# Side-chain requirements of a nanobody designed against a ketosteroid isomerase

The target was a ketosteroid isomerase from Anaerolineales, and the sequence used may represent a single domain of the protein. The site addressed by the nanobody (VHH) comprised a largely nonpolar loop and two helical stretches bearing both hydrophobic and charged side chains.

Target sequence: MSREQIEQTVSDYFAAIRSMDGQAFVAVFAADAVSHDPVGAPPVSGYDDLRKFFKGMESTFSQLIMTETAVYINKNEAAVHWQAEGTGQNGKTTVFSGINLFTCNDEGKISSLRAYWDPRAMLAQLKG

Starting nanobody sequence: EVQLVESGGGLVQAGGSLRLSCVASGITFPLGFWAWYRQPPGNERDWVATIMFGLPFYADSVKGRFTVSRDNAKNTLYLQMNSLEPEDTATYYCWDYADDIWGQGTLVTVSS

Predicted starting complex, target first:
């Protein structure tokens, strides 16, 4: 697994969200991937549930611009700080940020994701 | 502050159905991530179902038998439990991820 493969996988993850492309989103995950997004919530695993998670994002946001602002890679893991600007379906905007920890398998697919962000603050802005 | 109150538990025969309710109060905005957990006697709490981004997610052991839903006007989370089995016997808890708040639980007993 090269650093360049992990960098591409991380880039593809954020690009899929920016383009609201659920097929591209699911494609970056391994079949046995486990996503803790956010950490502490029940994890999501399997392609069907990952696609459902993405549909939830689509139902919440008409646009979600997530940008990786710092990327640190060691071995098969990446720690990524990101910032997001979302537009809700009601036209209201929210700005939030977080950290994702990615673990990639030998095929360059995400096998584990742990995301650290606060949904309470994000949701409050969308109601607002 | 947020408070969660579960209701609807009771004794039911195997194959039967129950609907649990969790009413939230003290909310200044809708809860984004609500879940049901259950704790079988003498065991740890296990995840059952979650509403996340308005969509339902389920543990494998309950898929096809349980349905989670919410009524935003009543700030209520529901768990419809069908085809109940003795292994579903547990105290069922409602949980709000954002505030990290648990209800007091409602006991479900499924007899064979």
């Amino acid at each position: 697994m090269s650093r360049e493969q992990i960098e591409q996988t991380v880039s593809d993850y954020f690009a899929a969200i920016r383009s609201m492309d659920g097929q591209a989103f699911v494609a970056v995950f391994a079949a046995d991937a486990v996503s803790h997004d956010p950490v502490g919530a029940p994890p999501v695993s399997g392609y069907d549930d990952l696609r459902k998670f993405f549909k939830g994002m689509e139902s919440t946001f008409s646009q979600l611009i997530m940008t990786e602002t710092a990327v640190y890679i060691n071995k098969n893991e990446a720690a990524v700080h990101w910032q997001a600007e979302g537009t809700g379906q009601n036209g209201k905007t929210t700005v939030f940020s977080g950290i994702n920890l990615f673990t990639c398998n030998d095929e360059g697919k995400i096998s584990s994701l742990r995301a650290y962000w606060d949904p309470r603050a994000m949701l409050a802005q969308l109601k607002g | 502050e947020v408070q969660l109150v579960e209701s609807g538990g009771g004794l039911v025969q195997a194959g039967g159905s129950l609907r649990l309710s969790c009413v939230a109060s003290g909310i200044t905005f809708p809860l984004g991530f609500w879940a049901w957990y259950r704790q079988p006697p003498g065991n740890e709490r296990d995840w059952v179902a979650t509403i996340m981004f308005g969509l339902p997610f389920y543990a494998d052991s309950v898929k096809g038998r349980f349905t989670v839903s919410r009524d935003n006007a009543k700030n209520t989370l529901y768990l419809q439990m069908n085809s109940l089995e003795p292994e579903d016997t547990a105290t069922y808890y409602c949980w709000d991820y954002a505030d990290d708040i648990w209800g007091q639980g409602t006991l479900v007993t499924v007899s064979s």

Residues are numbered sequentially along each chain, not by an antibody convention. On the target, the loop ran from Asp37 to Val44, the central helical stretch from Asp49 to Thr60, and the C-terminal helix from Pro119 to Lys127. Every structure and binding effect described here is a computational prediction, not a measurement.

## The three CDRs across the site

The first mutant combined F33Y/L55Q/A98L, and its predicted hold on the target was far tighter than that of the starting design. In CDR1, Phe33 had rested against target Pro38, Ala41 and Pro119. Tyrosine stayed against Pro38 and Ala41 and added a hydrogen bond to the backbone of target Asp37. In CDR2, Leu55 had covered target Lys52, Lys55 and Gly56, whereas glutamine touched only Lys55. In CDR3, the change from Ala98 to leucine extended the packing from target Arg120 to Pro119.

Elsewhere, binder Thr28 gained a backbone hydrogen bond to target Lys127, and binder Tyr37 met target Pro42. Binder Phe53 left target Phe53 and Met57 and reached Leu123. The added hydroxyl and the fuller nonpolar cover of the C-terminal helix were plausible contributors, but no edit was tested alone. All three were carried forward.

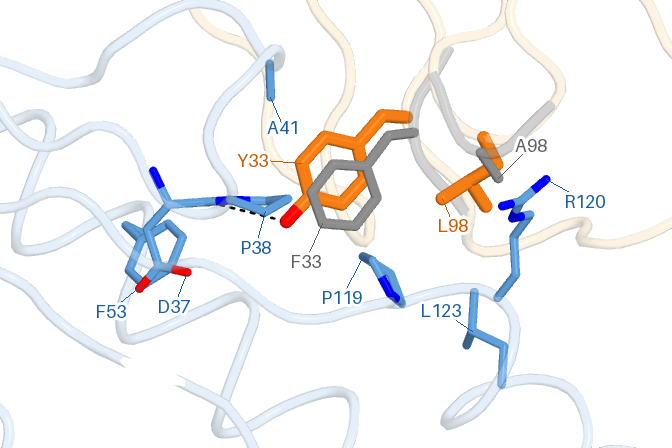
Close-up of F33Y/A98L near target Asp37, Pro38, Pro119 and Arg120, with old side chains in gray, new ones in orange and target residues in blue. Only one of the repeated predictions is pictured each time, with dashes for its possible hydrogen bonds; the discussion ignores those that don't recur across predictions.

Relative to the best design so far, F53L made the nanobody a better predicted binder. Phe53 of CDR2 had lain against target Gly56, Met122 and Leu123, with a backbone hydrogen bond to Ser59, and leucine retained only the Gly56 contact. The smaller side chain may have fitted more easily beside the helix, although the contacts alone did not explain the gain. The edit was kept.

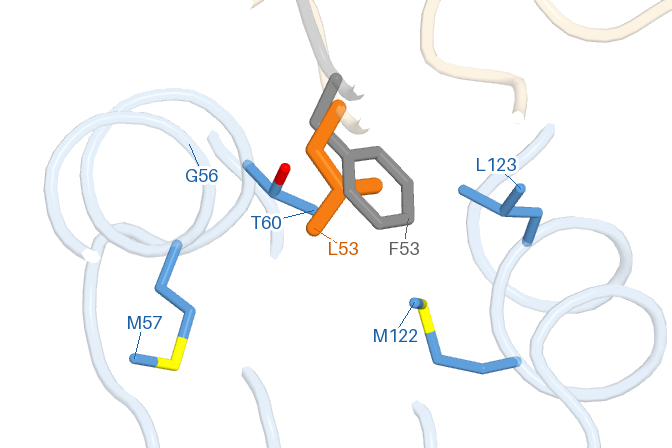
F53L beside target Gly56, Met57, Thr60, Met122 and Leu123.

## Binder position 33 and the surrounding interface

Under F29I/Y33E/L98Y, predicted binding was severely impaired. Phe29 of CDR1 had spanned target Arg120, Leu123, Ala124 and Lys127, but isoleucine reached only Arg120 and Ala124. Binder Tyr33, which by now lay on target Pro38 and Pro119, gave way to a glutamate that merely grazed the loop. Binder Tyr98 added a contact with target Leu123 but lacked the backbone hydrogen bond that Leu98 made to target Arg120. A carboxylate probably suited the proline surface poorly, though either of the other edits could have shared in the loss.

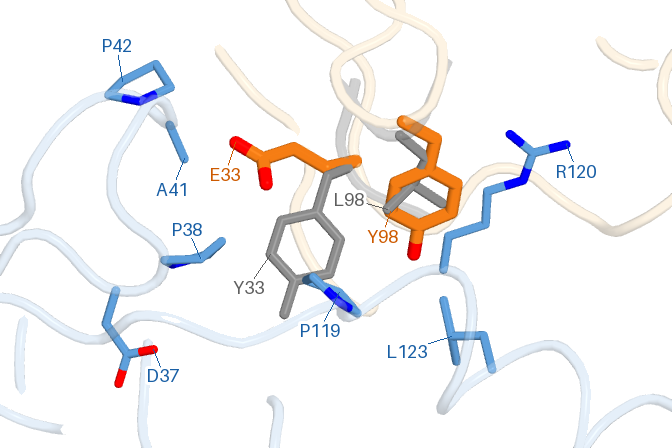
Y33E/L98Y with target Pro38, Ala41, Pro119, Arg120 and Leu123.

The prediction for Y33G/L53H/P56T was a large loss of binding. Glycine at binder position 33 made no lasting contact with the target. In CDR2, His53 stayed on target Gly56 and added hydrogen bonds to Ser59 and Thr60, while Thr56 preserved the backbone hydrogen bond from its position to target Lys52. The nanobody also shifted on the site, and among the contacts lost was the hydrogen bond from binder Tyr97 to the backbone of target Val39. Removing the Tyr33 ring may have unsettled the pose, and the new polar contacts evidently did not compensate.

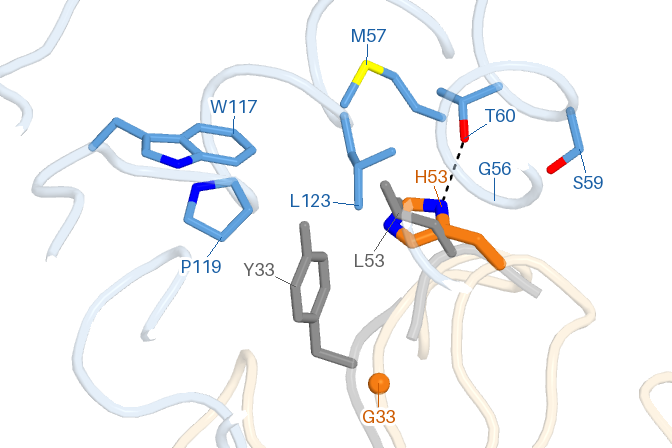
Y33G/L53H with target Gly56, Ser59, Thr60 and Pro119.

What Y33I/M52V/F57D did was sharply reduce predicted binding. No reliable arrangement of the complex emerged, so only the former contacts could guide interpretation. Besides the Tyr33 ring, the binder gave up Met52, which had touched target Phe53, and Phe57, which had lain across target Val44, Asp49, Lys52 and Phe53. An aspartate would cover little of this surface and might be repelled by target Asp49, but its effect could not be separated from the others.

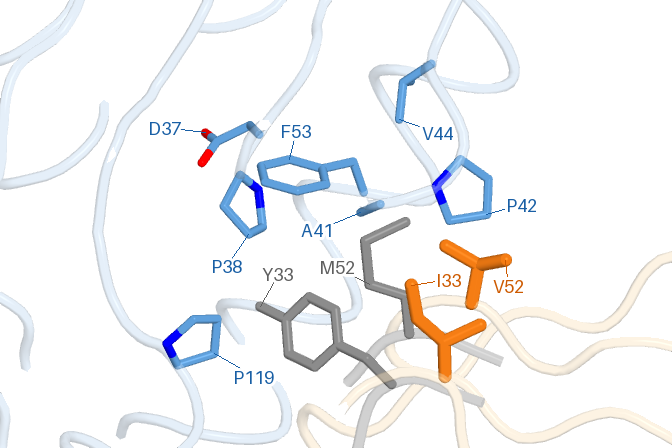
Y33I/M52V with target Pro38, Val44, Phe53 and Pro119.

When Y33V/Y97A/L98I was evaluated, it was predicted to bind far more weakly than the best design so far. This mutant could not be placed with confidence either. Tyr97 of CDR3 had packed against target Pro38, Gly40, Ala41 and Pro119 while hydrogen bonding to the Val39 backbone, thereby linking the loop and the C-terminal helix. Alanine could hardly fill that space, and the β-branched residues at binder positions 33 and 98 may have further disturbed the packing around target Pro119.

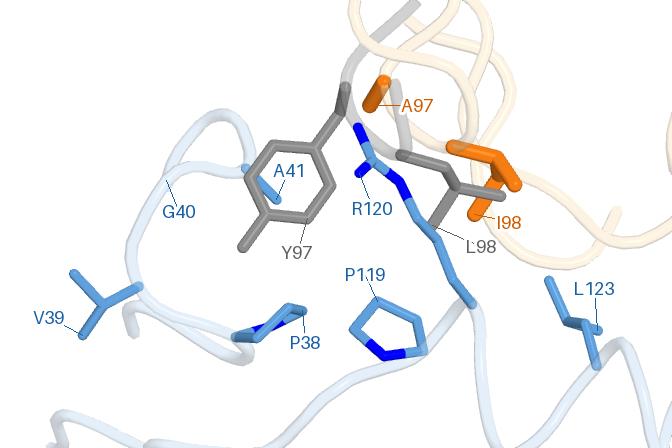
Y97A/L98I with target Pro38, Val39, Pro119 and Arg120.

## Contacts along the helices and the loop

With F29Y, the modelled hold on the target was neither appreciably tighter nor looser. Of the C-terminal helix residues touched by binder Phe29, tyrosine kept only Arg120. The salt bridge between binder Asp99 and target Arg120 also disappeared, while binder Tyr97 gained packing against target Val39. This part of the interface seemed able to rearrange at little cost, but the edit was not adopted.

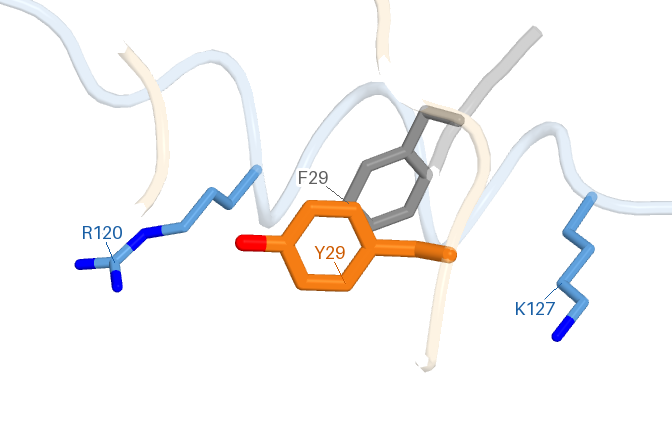
F29Y near target Arg120 and Lys127, with the old binder laid onto the new pose.

Compared with the best design so far, I27T/P56G gave a roughly equivalent predicted binder. Ile27 of CDR1 had only brushed target Lys127, and threonine made no persistent contact. Binder Phe29 also lost touch with that lysine. In CDR2, glycine maintained the hydrogen bond to target Lys52, as proline and threonine had, consistent with an interaction that needed only the binder's main chain. Neither edit was retained.

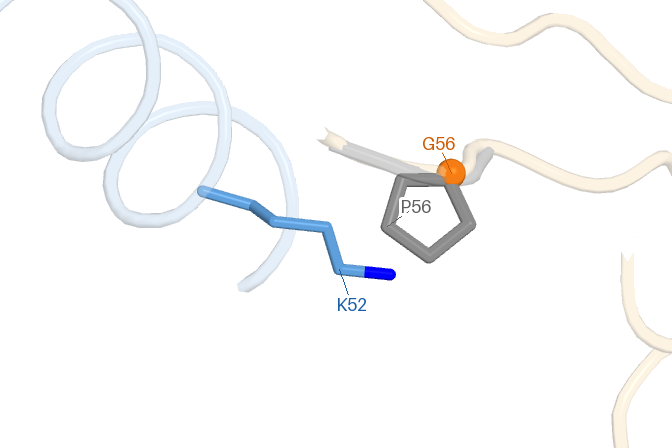
P56G beside target Lys52.

Binding under F57H/Y97N was predicted to be greatly impaired. The mutant had no dependable pose from which to read new contacts. Both edits replaced a broadly packed aromatic residue with a smaller, more polar one, Phe57 having bridged the target's loop and central helix, and Tyr97 its loop and C-terminal helix. Loss of nonpolar cover on both sides of the loop was a likely cause, although the share of each edit remained unknown.

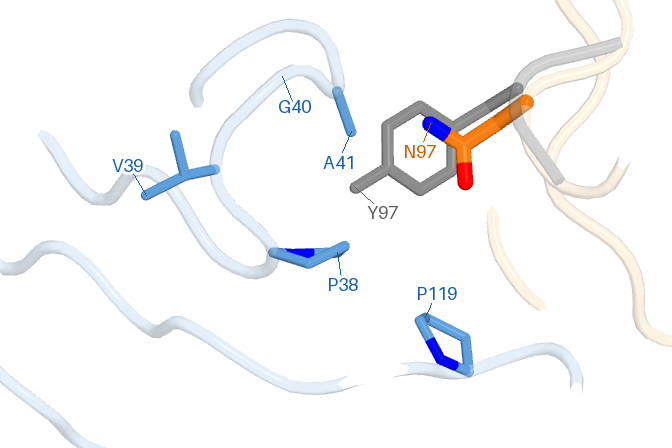
Y97N near target Pro38, Val39, Gly40, Ala41 and Pro119, with the mutant laid onto the earlier design's pose.

For F29P/L53I/D99Y, the computed result was a large loss of binding. Binder Pro29 no longer engaged the C-terminal helix, and Tyr99 offered no stable contact in place of the salt bridge to target Arg120. Binder Ile53 touched target Phe53 as well as Gly56, and binder Leu31 reached target Leu123. Because the salt bridge had been lost without penalty in F29Y, its absence seemed an insufficient explanation. Proline may have distorted CDR1 as well as removing its packing, though a cost from the other edits could not be excluded.

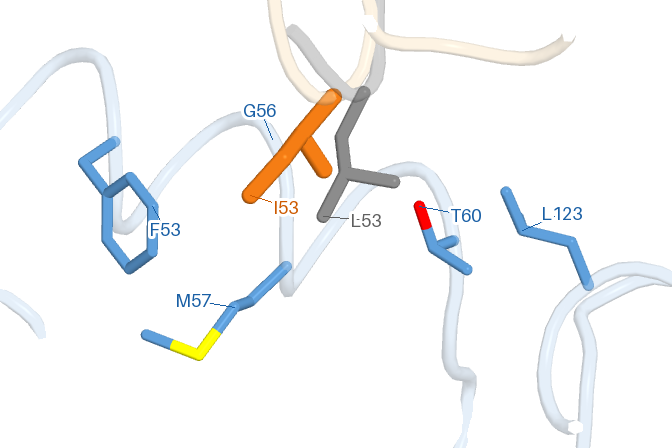
L53I with target Phe53, Gly56, Met57, Thr60 and Leu123.

The single edit Y97F essentially left predicted binding as it was. Without the hydroxyl, this CDR3 residue could not hydrogen bond to target Val39, and its ring lay against target Ala41 and Pro42, away from Pro38, Gly40 and Pro119. Binder Phe29 also lost contact with target Ala124 and Lys127. The hydrogen bond thus appeared dispensable when an aromatic ring remained on the loop. Tyrosine stayed in the design.

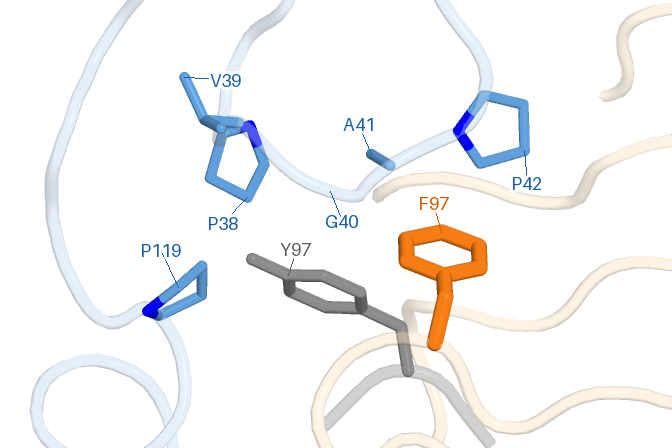
Y97F with target Pro38, Val39, Ala41, Pro42 and Pro119.

On evaluation, F29V/Y33V was expected to bind about as strongly as the best design so far. Binder Val29 still packed against target Arg120, Leu123 and Ala124, and the neighbouring Pro30 took over the contact with target Lys127. Binder Val33 left the two target prolines and only skimmed Ala41. This result qualified the earlier losses involving position 33, since a ring there was not indispensable, at least alongside Val29. It also suggested that the loss with Y33V/Y97A/L98I owed much to the CDR3 edits. The two valines were not carried forward.

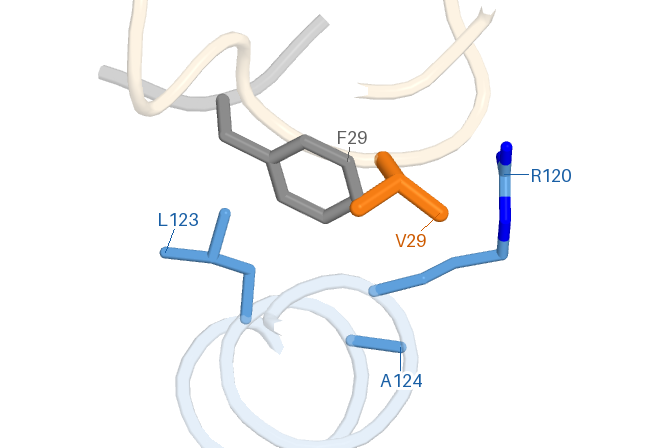
F29V near target Arg120, Leu123 and Ala124, with the old binder laid onto the new pose.

After D99E, the predicted grip on the target was about the same. The longer CDR3 side chain preserved the salt bridge with target Arg120, as might be expected of an edit that conserved charge. Binder Leu98 lost its backbone hydrogen bond to that arginine, and binder Phe29 its contacts with target Ala124 and Lys127, without evident cost. The best design so far was unchanged.

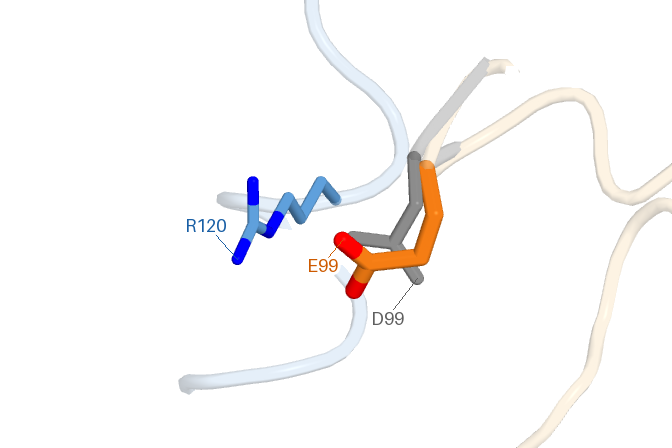
D99E beside target Arg120.

## CDR1 and its partners in CDR2 and CDR3

Set against the best design so far, F29Y/L31H/Y33G made the nanobody a far poorer predicted binder. Its position on the target could not be established. The original CDR1 side chains had touched, respectively, the target's C-terminal helix, Thr60, and the pair Pro38 and Pro119. As F29Y alone had been tolerated, the loss probably arose from the more polar His31, the missing side chain at position 33, or the combination of edits within one loop.

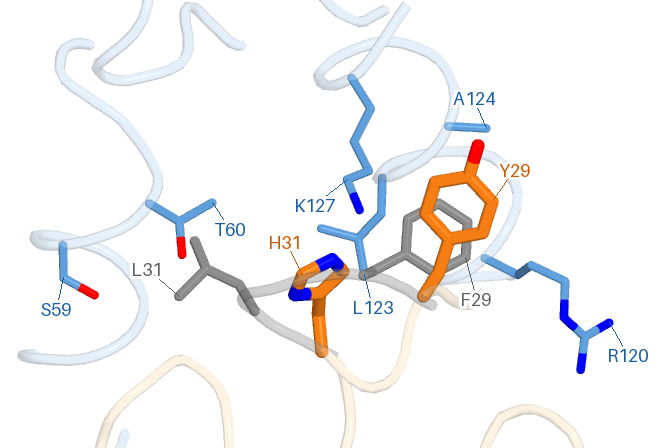
F29Y/L31H with target Thr60, Arg120, Leu123 and Lys127.

Under L31G/Y97Q/L98K, modelled binding was heavily impaired. Again no trustworthy complex was obtained. Glycine removed the binder side chain that had met target Thr60, glutamine removed the CDR3 ring from the target loop, and lysine introduced a positive charge where leucine had packed on target Pro119 and Arg120. Lost packing and charge repulsion were both reasonable explanations, but neither was isolated.

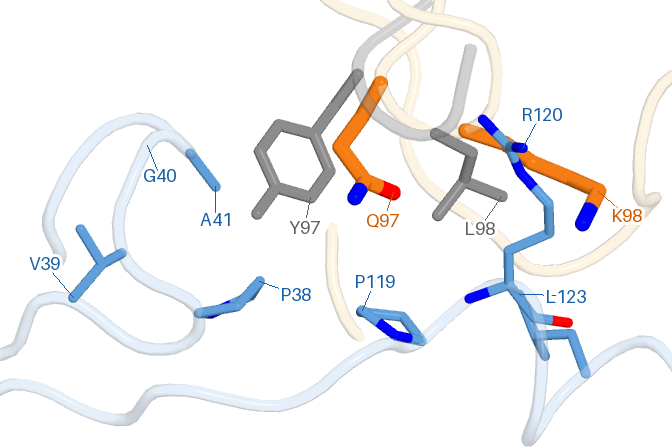
Y97Q/L98K near target Pro38, Val39, Pro119 and Arg120, with the mutant laid onto the earlier design's pose.

The effect of L31V/Y33L/Y97R was to reduce predicted binding greatly. The new contacts were uncertain because the model settled on no convincing pose. Binder positions 31 and 33 remained hydrophobic, whereas arginine brought a flexible, charged side chain to the position that had covered target Pro38, Gly40, Ala41 and Pro119. Every mutant lacking an aromatic residue at binder position 97 had fared similarly, although each also carried other edits.

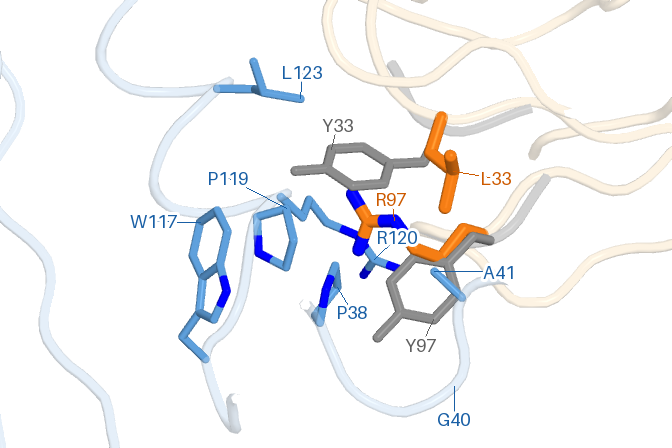
Y33L/Y97R near target Pro38, Ala41, Trp117 and Pro119, with the mutant laid onto the earlier design's pose.

The prediction for G32E/D99E was a gain in binding. Gly32 of CDR1 had scarcely reached target Leu123, but glutamate packed against Leu123 and Lys127 and formed a salt bridge with the lysine. Meanwhile, binder Glu99 made only glancing contact with target Arg120 in place of the former salt bridge, and binder Phe29 left that arginine. Since D99E alone had been neutral, G32E was the likely source of the gain, with its methylene groups suiting the leucine and its carboxylate the lysine. Both edits were carried forward.

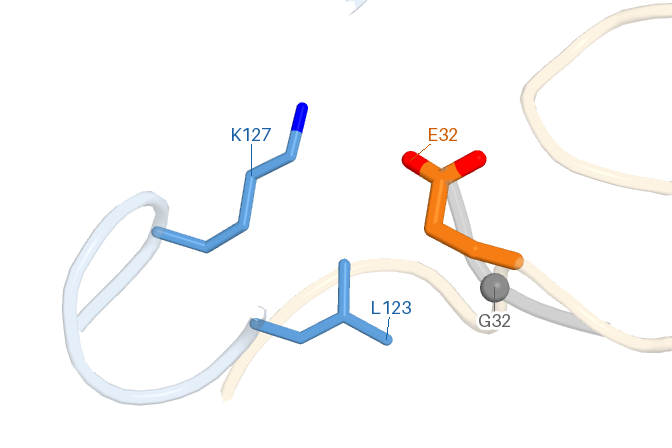
G32E beside target Leu123 and Lys127.

The mutant L53H/E99Q was predicted to bind more weakly than the best design so far. As before, binder His53 kept the contact with target Gly56 and added a backbone hydrogen bond to Ser59 and a hydrogen bond to Thr60. Binder Gln99, like the glutamate, hardly met target Arg120, while the salt bridge between framework Lys63 and target Asp49 was lost. That loss, the cost of desolvating histidine, or the removal of a negative charge near the arginine could each have contributed. Neither edit was kept.

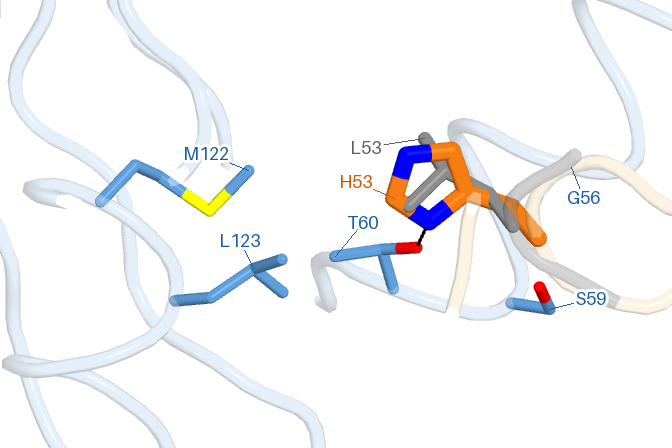
L53H with target Gly56, Ser59, Thr60, Met122 and Leu123.

## The interface as a whole

The best design overall carried G32E/F33Y/F53L/L55Q/A98L/D99E. It had a confidently modelled interface and was predicted to bind far better than the starting nanobody.

Final sequence: EVQLVESGGGLVQAGGSLRLSCVASGITFPLEYWAWYRQPPGNERDWVATIMLGQPFYADSVKGRFTVSRDNAKNTLYLQMNSLEPEDTATYYCWDYLEDIWGQGTLVTVSS

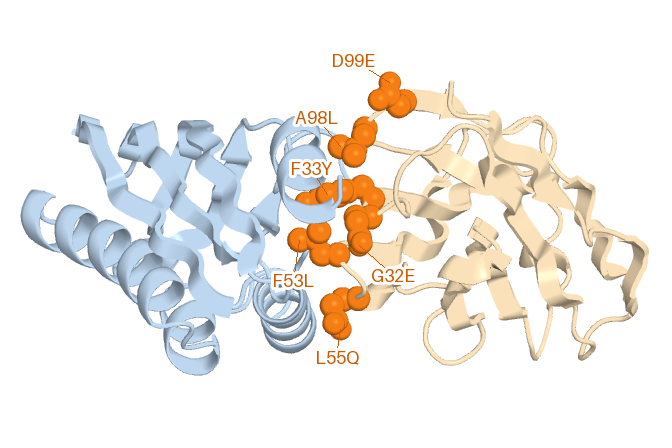
The whole final complex, with the target in pale blue, the binder in pale orange and the side chains that differ from the start as orange spheres.

The predictions favored a binder with aromatic side chains on either side of the target loop: tyrosine or phenylalanine at position 97 against the loop itself, and Phe57 across target Val44 and the central helix, although the latter was replaced only in combination. Binder Tyr33 and Leu98 completed the cover around target Pro38 and Pro119, with valine tolerated at position 33 in one context. Support came from binder Trp47 on target Pro42, binder Met52 on target Phe53, and binder Lys63 paired with target Asp49.

Along the helices, the predictions favored leucine over phenylalanine at binder position 53, and a glutamate at position 32 within reach of target Lys127. Binder position 29 accepted phenylalanine, tyrosine or valine, position 56 proline or glycine, and position 99 either acidic residue. The choices to avoid, all inferred from combined edits, were nonaromatic residues at 97, polar residues at 57, glycine or glutamate at 33, proline at 29, histidine at 53, lysine at 98 and replacement of Leu31. Overall, well-fitted nonpolar packing and a complementary charge by the C-terminal helix appeared to matter more to predicted binding than additional hydrogen bonds.